# Designing a nanobody against the PI3Kγ C2 domain

The target is the C2 PI3K-type domain of human phosphatidylinositol 4,5-bisphosphate 3-kinase catalytic subunit gamma isoform.

Target sequence: CDRKFRVKIRGIDIPVLPRNTDLTVFVEANIQHGQQVLCQRRTSPKPFTEEVLWNVWLEFSIKIKDLPKGALLNLQIYCGKAPALSSKASAESPSSESKGKVQLLYYVNLLLIDHRFLLRRGEYVLHMWQISGKGEDQGSFNADKLTSATNPDKENSMSISILLD

Starting nanobody, numbered sequentially along the chain: EVQLVESGGGLVQPGGSLRLSCAASGFTFSSYAMSWVRQAPGKGLEWIGRIVNIFPPDYNPSLESLVTISRDNSKNTLYLQMNSLRAEDTATYYCARIRRPRGGRRGSYVMDVWGQGTTVTVSS

A model of the two together, with the target as the first chain:
């Protein structure tokens, strides 16, 4: 297919969030192969609540036919302080100015081409891995075991809902 | 088996400090919010505070200046630091795991697993 790859980010759900947080959250989506990020897209930031909905398509510059075998969709959840991310004068991407003021919290990988060489399609609710604060590779690490299927605590993890068409 | 085990309680003089520990096992500790609750003799439960992921803790406003909650996810351990202890801080201190109840609305939480408690006595 000559169509560019895209993913719809429906939203996220976190079981427990601190009271009175003054934080915003956004999703960063990466197409990875090996340890290389081939393409990256981000949602707009929104107030960080227990459910956050974007319902937005992120269209990547890479065509579906050009996706290499072993390509991963890497999804990362970042948060930052709400006043620093409020856009009273700026409608620009939050990632362009204050990446150093945002913190990676959650990540998950999804292999895009299955064992039959078919692109994954449909709706997915992916259970994400949480950054533990040990300084481990924070979601840019390309590891097959860091998928929704390998998450040991799916019932109490943050989840992200996506659509692949 | 999901377990929480408190330790570090004991006798302490007024004005003293004490750090309680809660060792967790049988679940992915880093994925759960955790809380401290205490019960003075003959009294009801008093919520002390909670810690969610790496976010700053939420505290009972009446205790906020007296306590500090922290966690070490690499050691599966929750901590409660108490300073300037007074006789009224004598209580059994519990750690508890927090989750959203099944079918519950957002913002509704339960403490589904509790430790056995550790007793702190503040006395000269």
């Amino acid at each position: 297919c000559d169509r560019k790859f895209r993913v719809k980010i429906r939203g996220i759900d976190i079981p427990v969030l601190p009271r009175n947080t003054d934080l915003t959250v956004f999703v960063e989506a990466n197409i990875q192969h090996g340890q290389q990020v081939l393409c990256q897209r981000r949602t707009s930031p929104k107030p960080f609540t227990e459910e956050v909905l974007w319902n937005v398509w992120l269209e990547f510059s890479i065509k579906i036919k050009d996706l290499p075998k072993g390509a991963l969709l890497n999804l990362q959840i970042y948060c930052g302080k709400a006043p620093a991310l409020s856009s009273k004068a700026s409608a620009e991407s939050p990632s362009s100015e204050s990446k150093g003021k945002v913190q990676l919290l959650y990540y998950v990988n999804l292999l895009l081409i299955d064992h039959r060489f078919l692109l994954r399609r449909g709706e997915y609710v992916l259970h994400m891995w949480q950054i533990s604060g040990k300084g481990e590779d924070q979601g840019s690490f390309n590891a097959d075991k860091l998928t929704s299927a390998t998450n040991p605590d799916k019932e109490n993890s943050m989840s992200i809902s996506i659509l692949l068409d | 088996e999901v377990q929480l085990v408190e330790s570090g309680g004991g006798l302490v003089q007024p004005g003293g400090s004490l750090r309680l520990s809660c060792a967790a096992s049988g679940f992915t500790f880093s994925s759960y919010a955790m809380s401290w609750v205490r019960q003075a003799p003959g009294k009801g439960l008093e919520w002390i505070g909670r810690i969610v992921n790496i976010f700053p803790p939420d505290y009972n406003p009446s205790l906020e200046s007296l306590v500090t909650i922290s966690r070490d996810n690499s050691k599966n351990t929750l901590y409660l630091q108490m300073n300037s202890l007074r006789a009224e801080d004598t209580a059994t201190y519990y750690c508890a795991r927090i989750r959203r109840p099944r079918g519950g609305r957002r913002g509704s939480y339960v403490m589904d697993v509790w430790g056995q408690g550790t007793t702190v006595t503040v006395s000269s």

Every structure and binding outcome here is a computer prediction, not a measurement.

## CDR1 and CDR2 near target V16 and Q130

Step 1 makes the replacement A33M in CDR1, where the binder's alanine rests against target V16. The variant is predicted to bind far worse, and the model cannot place it reliably. Methionine probably needs more room than this spot offers. The starting design remains the current lead.

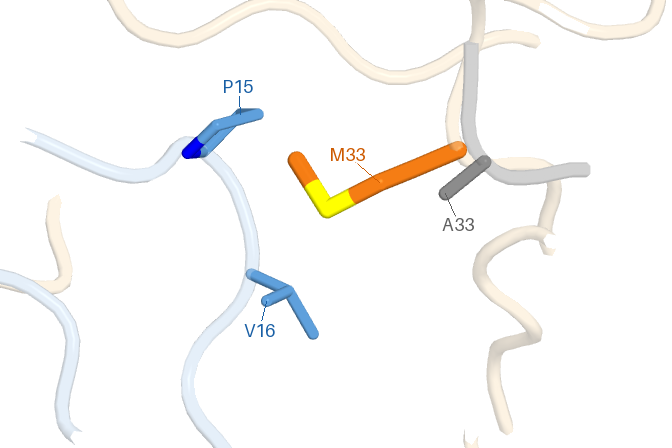
A33M near target P15 and V16, with the old side chain gray, the new one orange and target residues blue. In every panel, a dashed line is a polar contact in that particular model; a bond that most other predictions lack is treated as absent in the text.

Step 2 tries N53F in CDR2, where the asparagine hydrogen-bonds to target Y106 and Q130. This yields a binder predicted to be about equivalent to the current lead, and it is not kept. The ring lies against target L105 and Q130, so nonpolar contact may compensate for the lost hydrogen bonds.

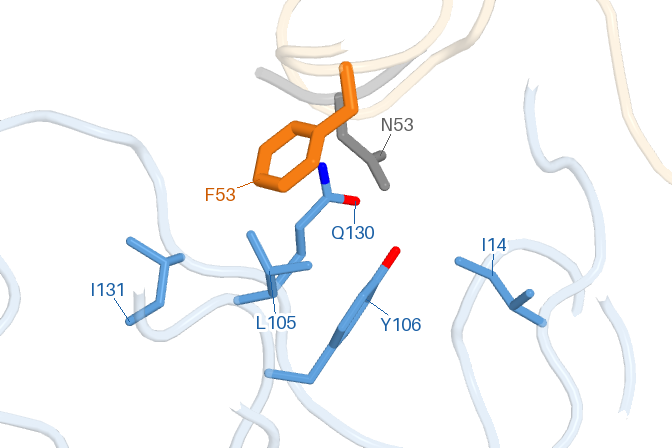
N53F near target L105, Y106 and Q130.

Step 3 replaces the same hydrogen-bonding asparagine through N53I. Predicted binding stays level, and the lead is unchanged. Isoleucine simply leans on target Q130, which suggests that the asparagine's hydrogen bonds bring little net benefit.

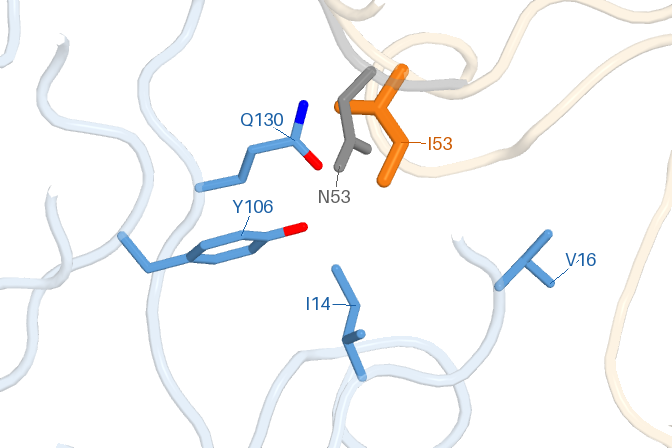
N53I near target Y106 and Q130.

## Around the target's P15–R19 loop

Step 4 combines D58F/G107Y. In CDR2, D58 touches target P18 and R19 and hydrogen-bonds to the latter's backbone; in CDR3, the backbone of G107 bonds to target E50. Predicted affinity falls far below the current lead's, with no dependable pose, and the pair is dropped. Either ring could disrupt a polar contact, but their effects cannot be separated.

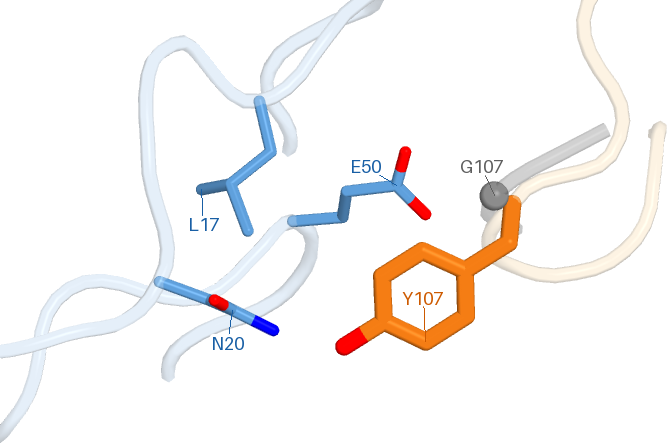
G107Y near target L17, N20 and E50.

Step 5 makes S30Q/R99L/R100I. The binder's S30 backbone bonds to target Q130, and its R99 only grazes target V16 and N156. Binder R100 forms a salt bridge with target D13, bonds to the I14 backbone and touches P15. The predicted effect is unfavorable, and the set is discarded. No reliable structure emerges, though losing the charge pairing of R100 is a plausible cause.

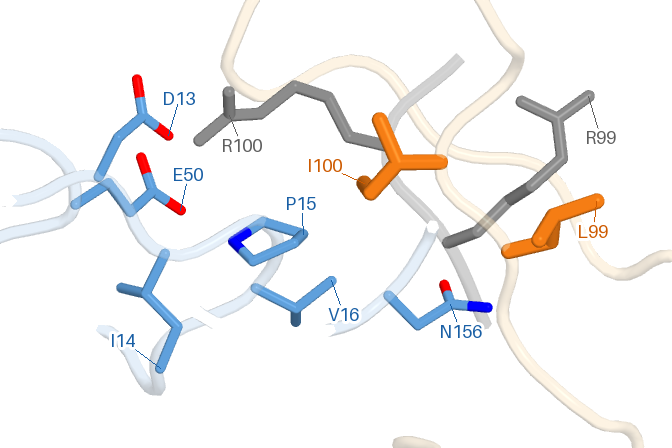
R99L/R100I near target D13, I14, P15 and N156.

Step 6 tests V52I/N53F/S108D. Binder V52 sits against target V16, L17 and P18, binder N53 bonds to target Y106 and Q130, and S108 in CDR3 has no steady partner. Predicted binding moves downward, the pose is uncertain, and the lead stands. Since N53F alone is neutral, suspicion falls on the other replacements or the combination.

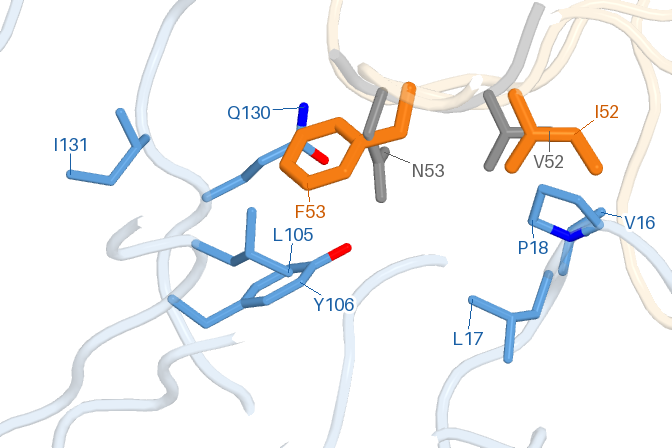
V52I/N53F near target V16, L17, P18 and Q130.

Step 7 pairs Y32Q/V52F. In CDR1, Y32 bonds to target D153 and touches N156, while binder V52 meets the target's V16–P18 stretch. This variant is expected to bind worse and is set aside. Without a trustworthy pose, we cannot tell whether removing one ring or adding the other is responsible.

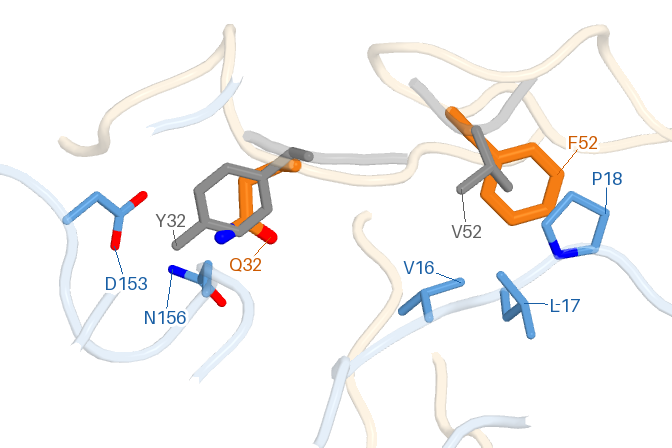
Y32Q/V52F near target V16, P18, D153 and N156.

## Beside target Q130 and D153

Step 8 tries N53G/S108D, removing the side chain that bonds to target Y106 and Q130 and charging a serine with no steady contact. The result is a binder of about equal predicted strength, so the lead stays. G53 just brushes target Q130, and D108 finds no lasting partner. Both positions appear tolerant, which points tentatively to V52I in step 6.

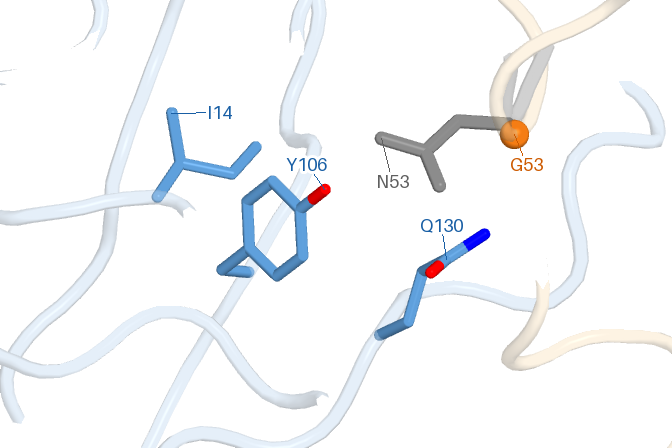
N53G near target I14, Y106 and Q130.

Step 9 makes T28K at a CDR1 threonine lying against target D153. Computed binding holds level, and the replacement is not adopted. Lysine touches the same aspartate without forming a salt bridge. Placing opposite charges near each other does not guarantee a gain.

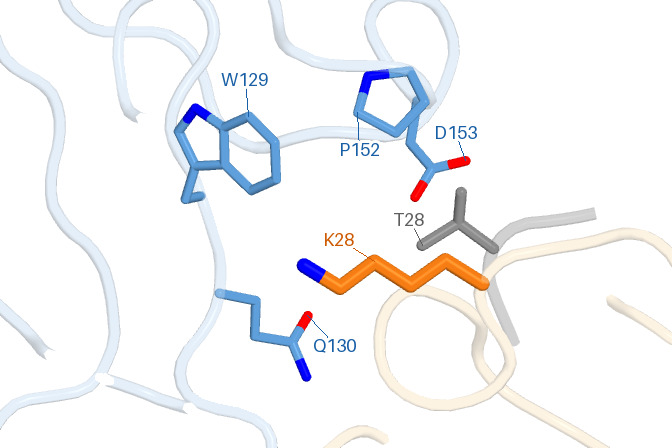
T28K near target W129, P152 and D153.

## Target V16 and the surrounding acidic residues

Step 10 introduces S31T/V52Y/Y109H, one replacement in each CDR. The binder's S31 backbone bonds to target N156, and its V52 touches target V16, L17 and P18. Binder Y109 rests on target V16 and bonds to E50 and the L17 backbone. Predicted affinity is raised greatly, and this variant becomes the current lead.

T31 adds a hydrogen bond to target D153, and Y52 covers the same residues as valine with a larger surface. H109 retains target V16 and E50 but bonds to the backbone of P15 instead of L17. Binder R99 also gains a salt bridge with target E155. This step alone cannot apportion the credit.

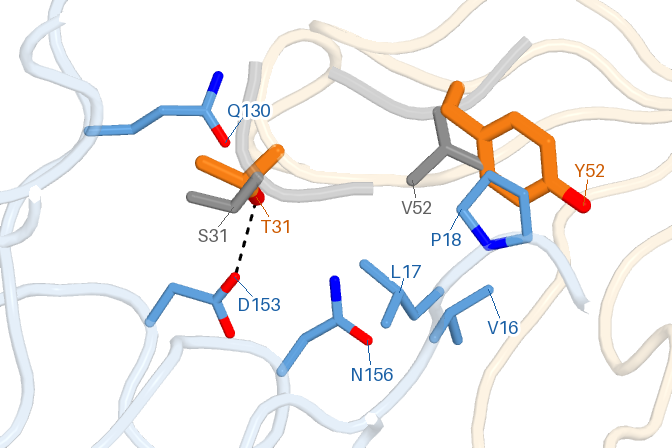
S31T/V52Y near target V16, P18, D153 and N156.

Step 11 makes the reversal Y52V, removing the ring from target V16, L17 and P18. The computed verdict is slightly unfavorable, so tyrosine stays. Valine reaches the same residues, but binder F55 loses contact with target L17 and F48. Tyrosine seems to help modestly, perhaps by positioning F55, leaving much of the previous gain to the other replacements.

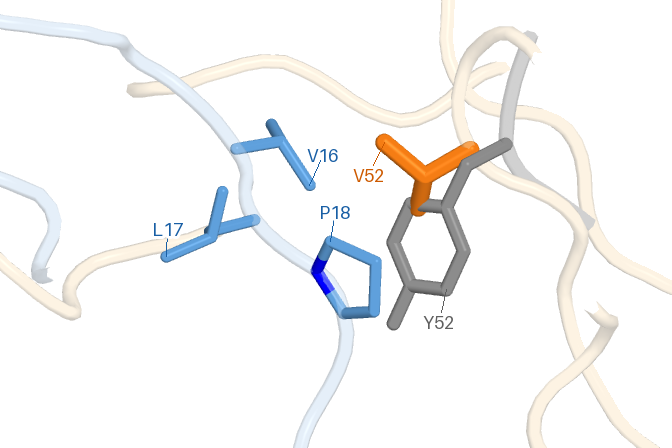
Y52V near target V16, L17 and P18.

Step 12 tests H109W, where histidine touches target V16 and bonds to E50 and the P15 backbone. Predicted binding shows no real shift, and histidine is retained. Tryptophan keeps the bond to target E50 and lies against V16 and L17, so added packing may offset the missing backbone bond.

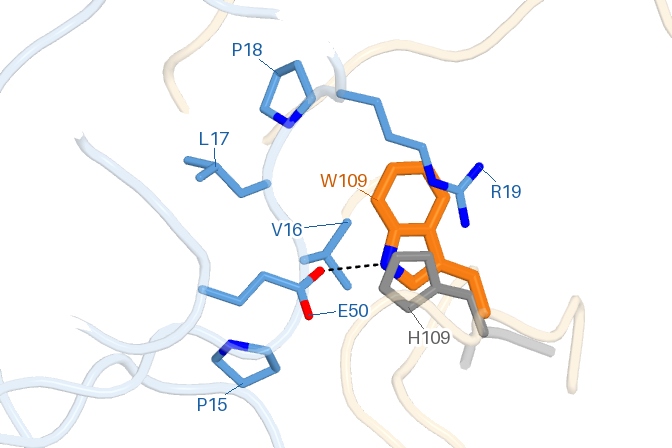
H109W near target P15, V16, L17 and E50.

Step 13 makes R99Y, replacing the CDR3 arginine paired with target E155. The variant is predicted to bind worse and is dropped. Tyrosine only skims target E155 and N156, while binder R106 and G107 lose polar links to target E51 and E50. The cost probably reflects both the missing charge and a shifted CDR3.

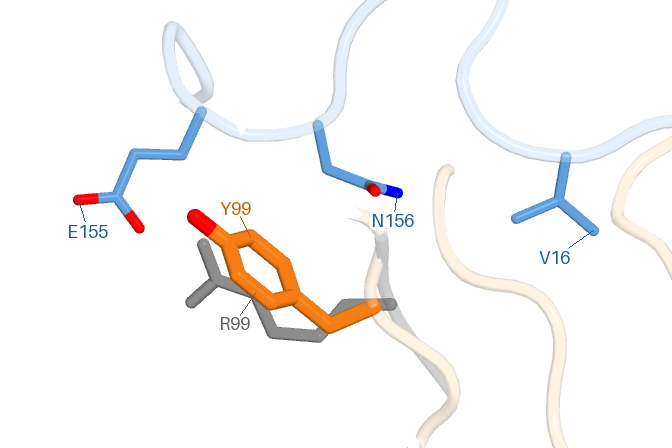
R99Y near target V16, E155 and N156.

Step 14 combines Y52V/I54G/H109Y. Binder Y52 covers target V16–P18, binder I54 rests on target L105 and Y106, and binder H109 engages target P15, V16 and E50. This yields a far looser binder in the prediction, and the lead holds. V52 and Y109 make much the same contacts as at the start, while G54 hardly reaches the target. Y52V alone costs little, so the lost isoleucine packing, the lost histidine or both probably matter more.

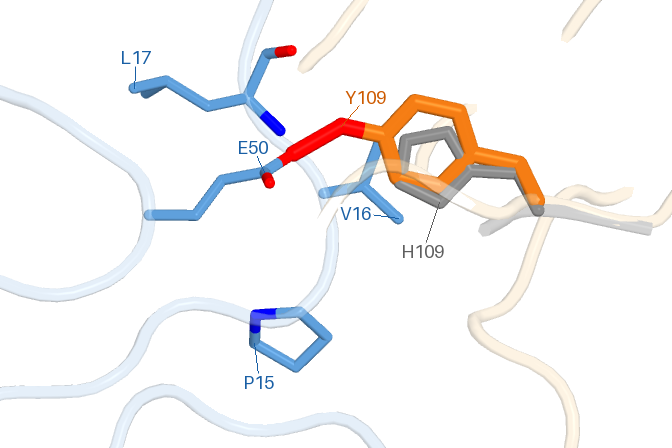
H109Y near target P15, V16, L17 and E50.

## CDR3 near target D13, E50 and E51

Step 15 tries N53A/R100Y. In the current lead, N53 touches target Q130, while R100 forms salt bridges with target D13 and E50 and lies against P15. Predicted binding drops sharply, no reliable pose is found, and the pair is discarded. Given the tolerance of position 53, removing arginine from between acidic residues is the likelier cause.

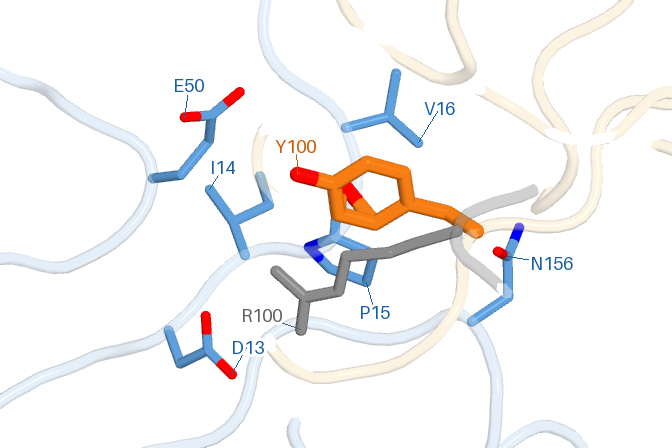
R100Y near target D13, P15 and E50.

For step 16, consider R106P. This binder arginine lies along target E50 and E51 and forms a salt bridge with the latter. Modelled affinity is raised, and the variant becomes the current lead. Proline still touches target E51, and binder R100 gains a hydrogen bond to the target's I14 backbone. Because proline restricts backbone motion, it may hold CDR3 in a shape worth more than the salt bridge.

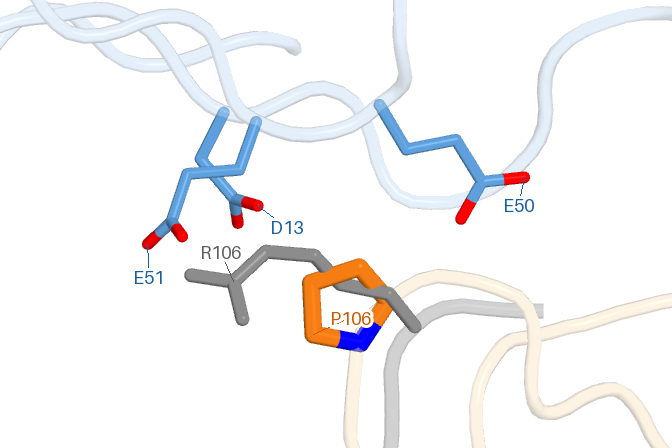
R106P near target D13, E50 and E51.

Step 17 makes F55Y/G107Q/H109L. In CDR2, F55 nestles among target L17, P18, L23, F48 and L105. Binder G107 and H109 both bond to target E50, and the histidine also engages target P15 and V16. The prediction is strongly unfavorable, with no credible pose, and the set is rejected. A hydroxyl in a nonpolar pocket, lost glycine flexibility or lost histidine bonds could each contribute.

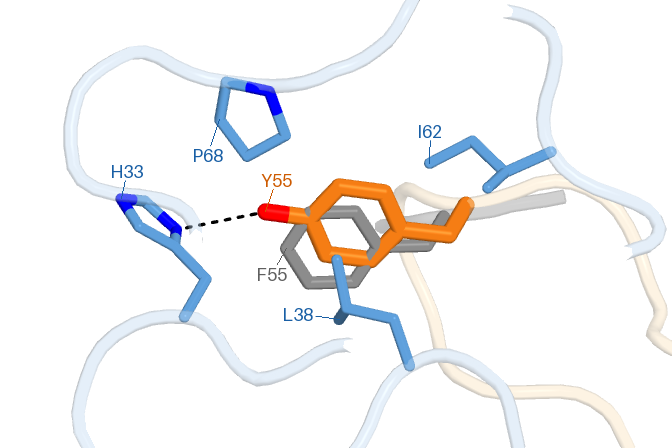
F55Y, with the old binder overlaid on the new pose, near target H33, L38, I62 and P68.

Step 18 tests H109Y alone, replacing the histidine that meets target P15, V16 and E50. Predicted binding heads steeply downward, so histidine stays. Tyrosine makes no steady contact, and binder R100 loses its links to target I14 and E50. Size alone is an unlikely reason, since tryptophan is tolerated in step 12. Tyrosine does reach the target in earlier designs, so the loop containing P106 may accommodate it less well.

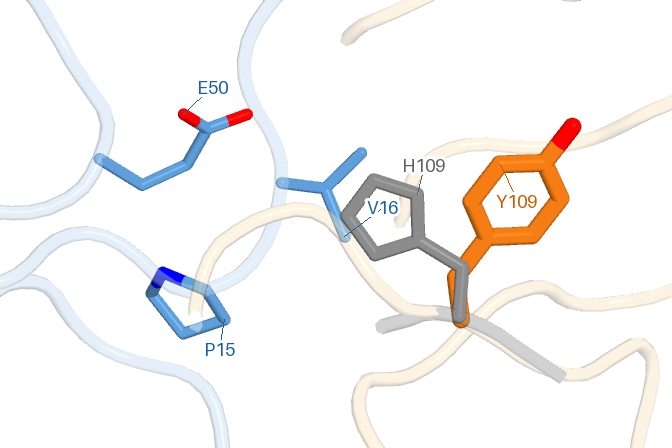
H109Y near target P15, V16 and E50.

## CDR2 against target L105, Y106 and Q130

Step 19 pairs N53S/I54L. Binder N53 touches target Q130, and binder I54 lies against target L105, Y106 and Q130. The variant is predicted to bind better and becomes the current lead. Serine hydrogen-bonds to target Q130, while leucine keeps the isoleucine's partners and adds target I131. A short polar group and a differently branched chain may fit this surface more closely, though neither is tested alone.

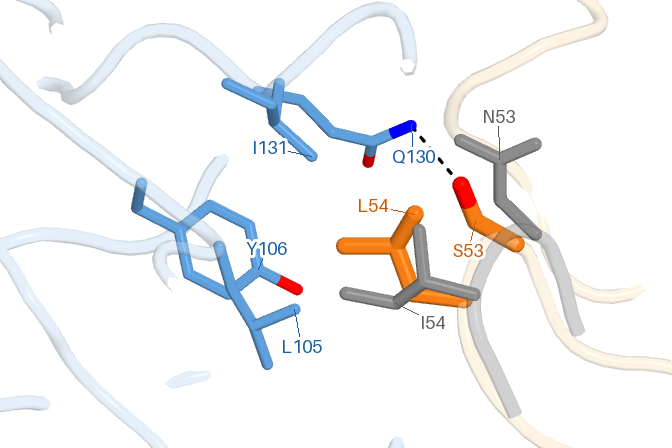
N53S/I54L near target L105, Y106, Q130 and I131.

## The whole interface

The best design carries S31T/V52Y/N53S/I54L/R106P/Y109H. It is predicted to bind far better than the starting nanobody, and its interface is modelled with confidence.

Final sequence: EVQLVESGGGLVQPGGSLRLSCAASGFTFSTYAMSWVRQAPGKGLEWIGRIYSLFPPDYNPSLESLVTISRDNSKNTLYLQMNSLRAEDTATYYCARIRRPRGGRPGSHVMDVWGQGTTVTVSS

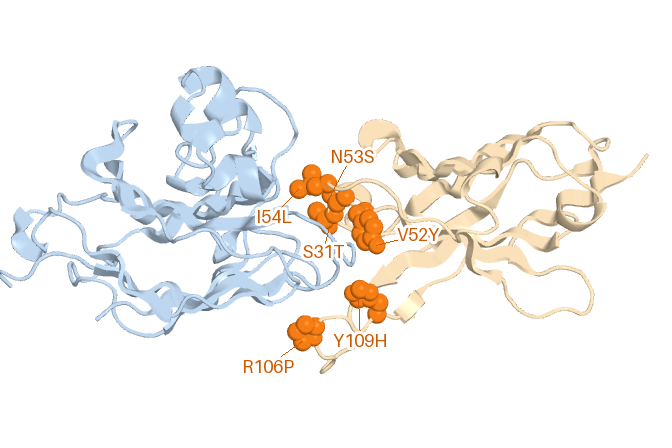
The final complex, with the target pale blue, the binder pale orange and side chains that differ from the start as orange spheres.

The predictions favor a binder that covers the target's nonpolar surface around V16–P18 and L105. That means a small A33, tyrosine by a slight margin over valine at 52, an aliphatic side chain such as leucine at 54, and F55 in its hydrophobic pocket. Binder position 53 is permissive, with serine offering a hydrogen bond to target Q130.

Around that core, they favor partners for the target's acidic residues: binder R99 for target E155, R100 for target D13 and E50, T31 for target D153, and H109 for target E50. In CDR3, proline is preferred to arginine at 106, next to a G107 whose backbone also bonds to target E50.

The clearest things to avoid, each predicted to weaken binding on its own, are methionine at binder position 33, tyrosine at 99 and, at least alongside P106, tyrosine at 109. Trimming position 54 to glycine or replacing F55, R100 or G107 also looks risky, although that evidence comes only from combined replacements.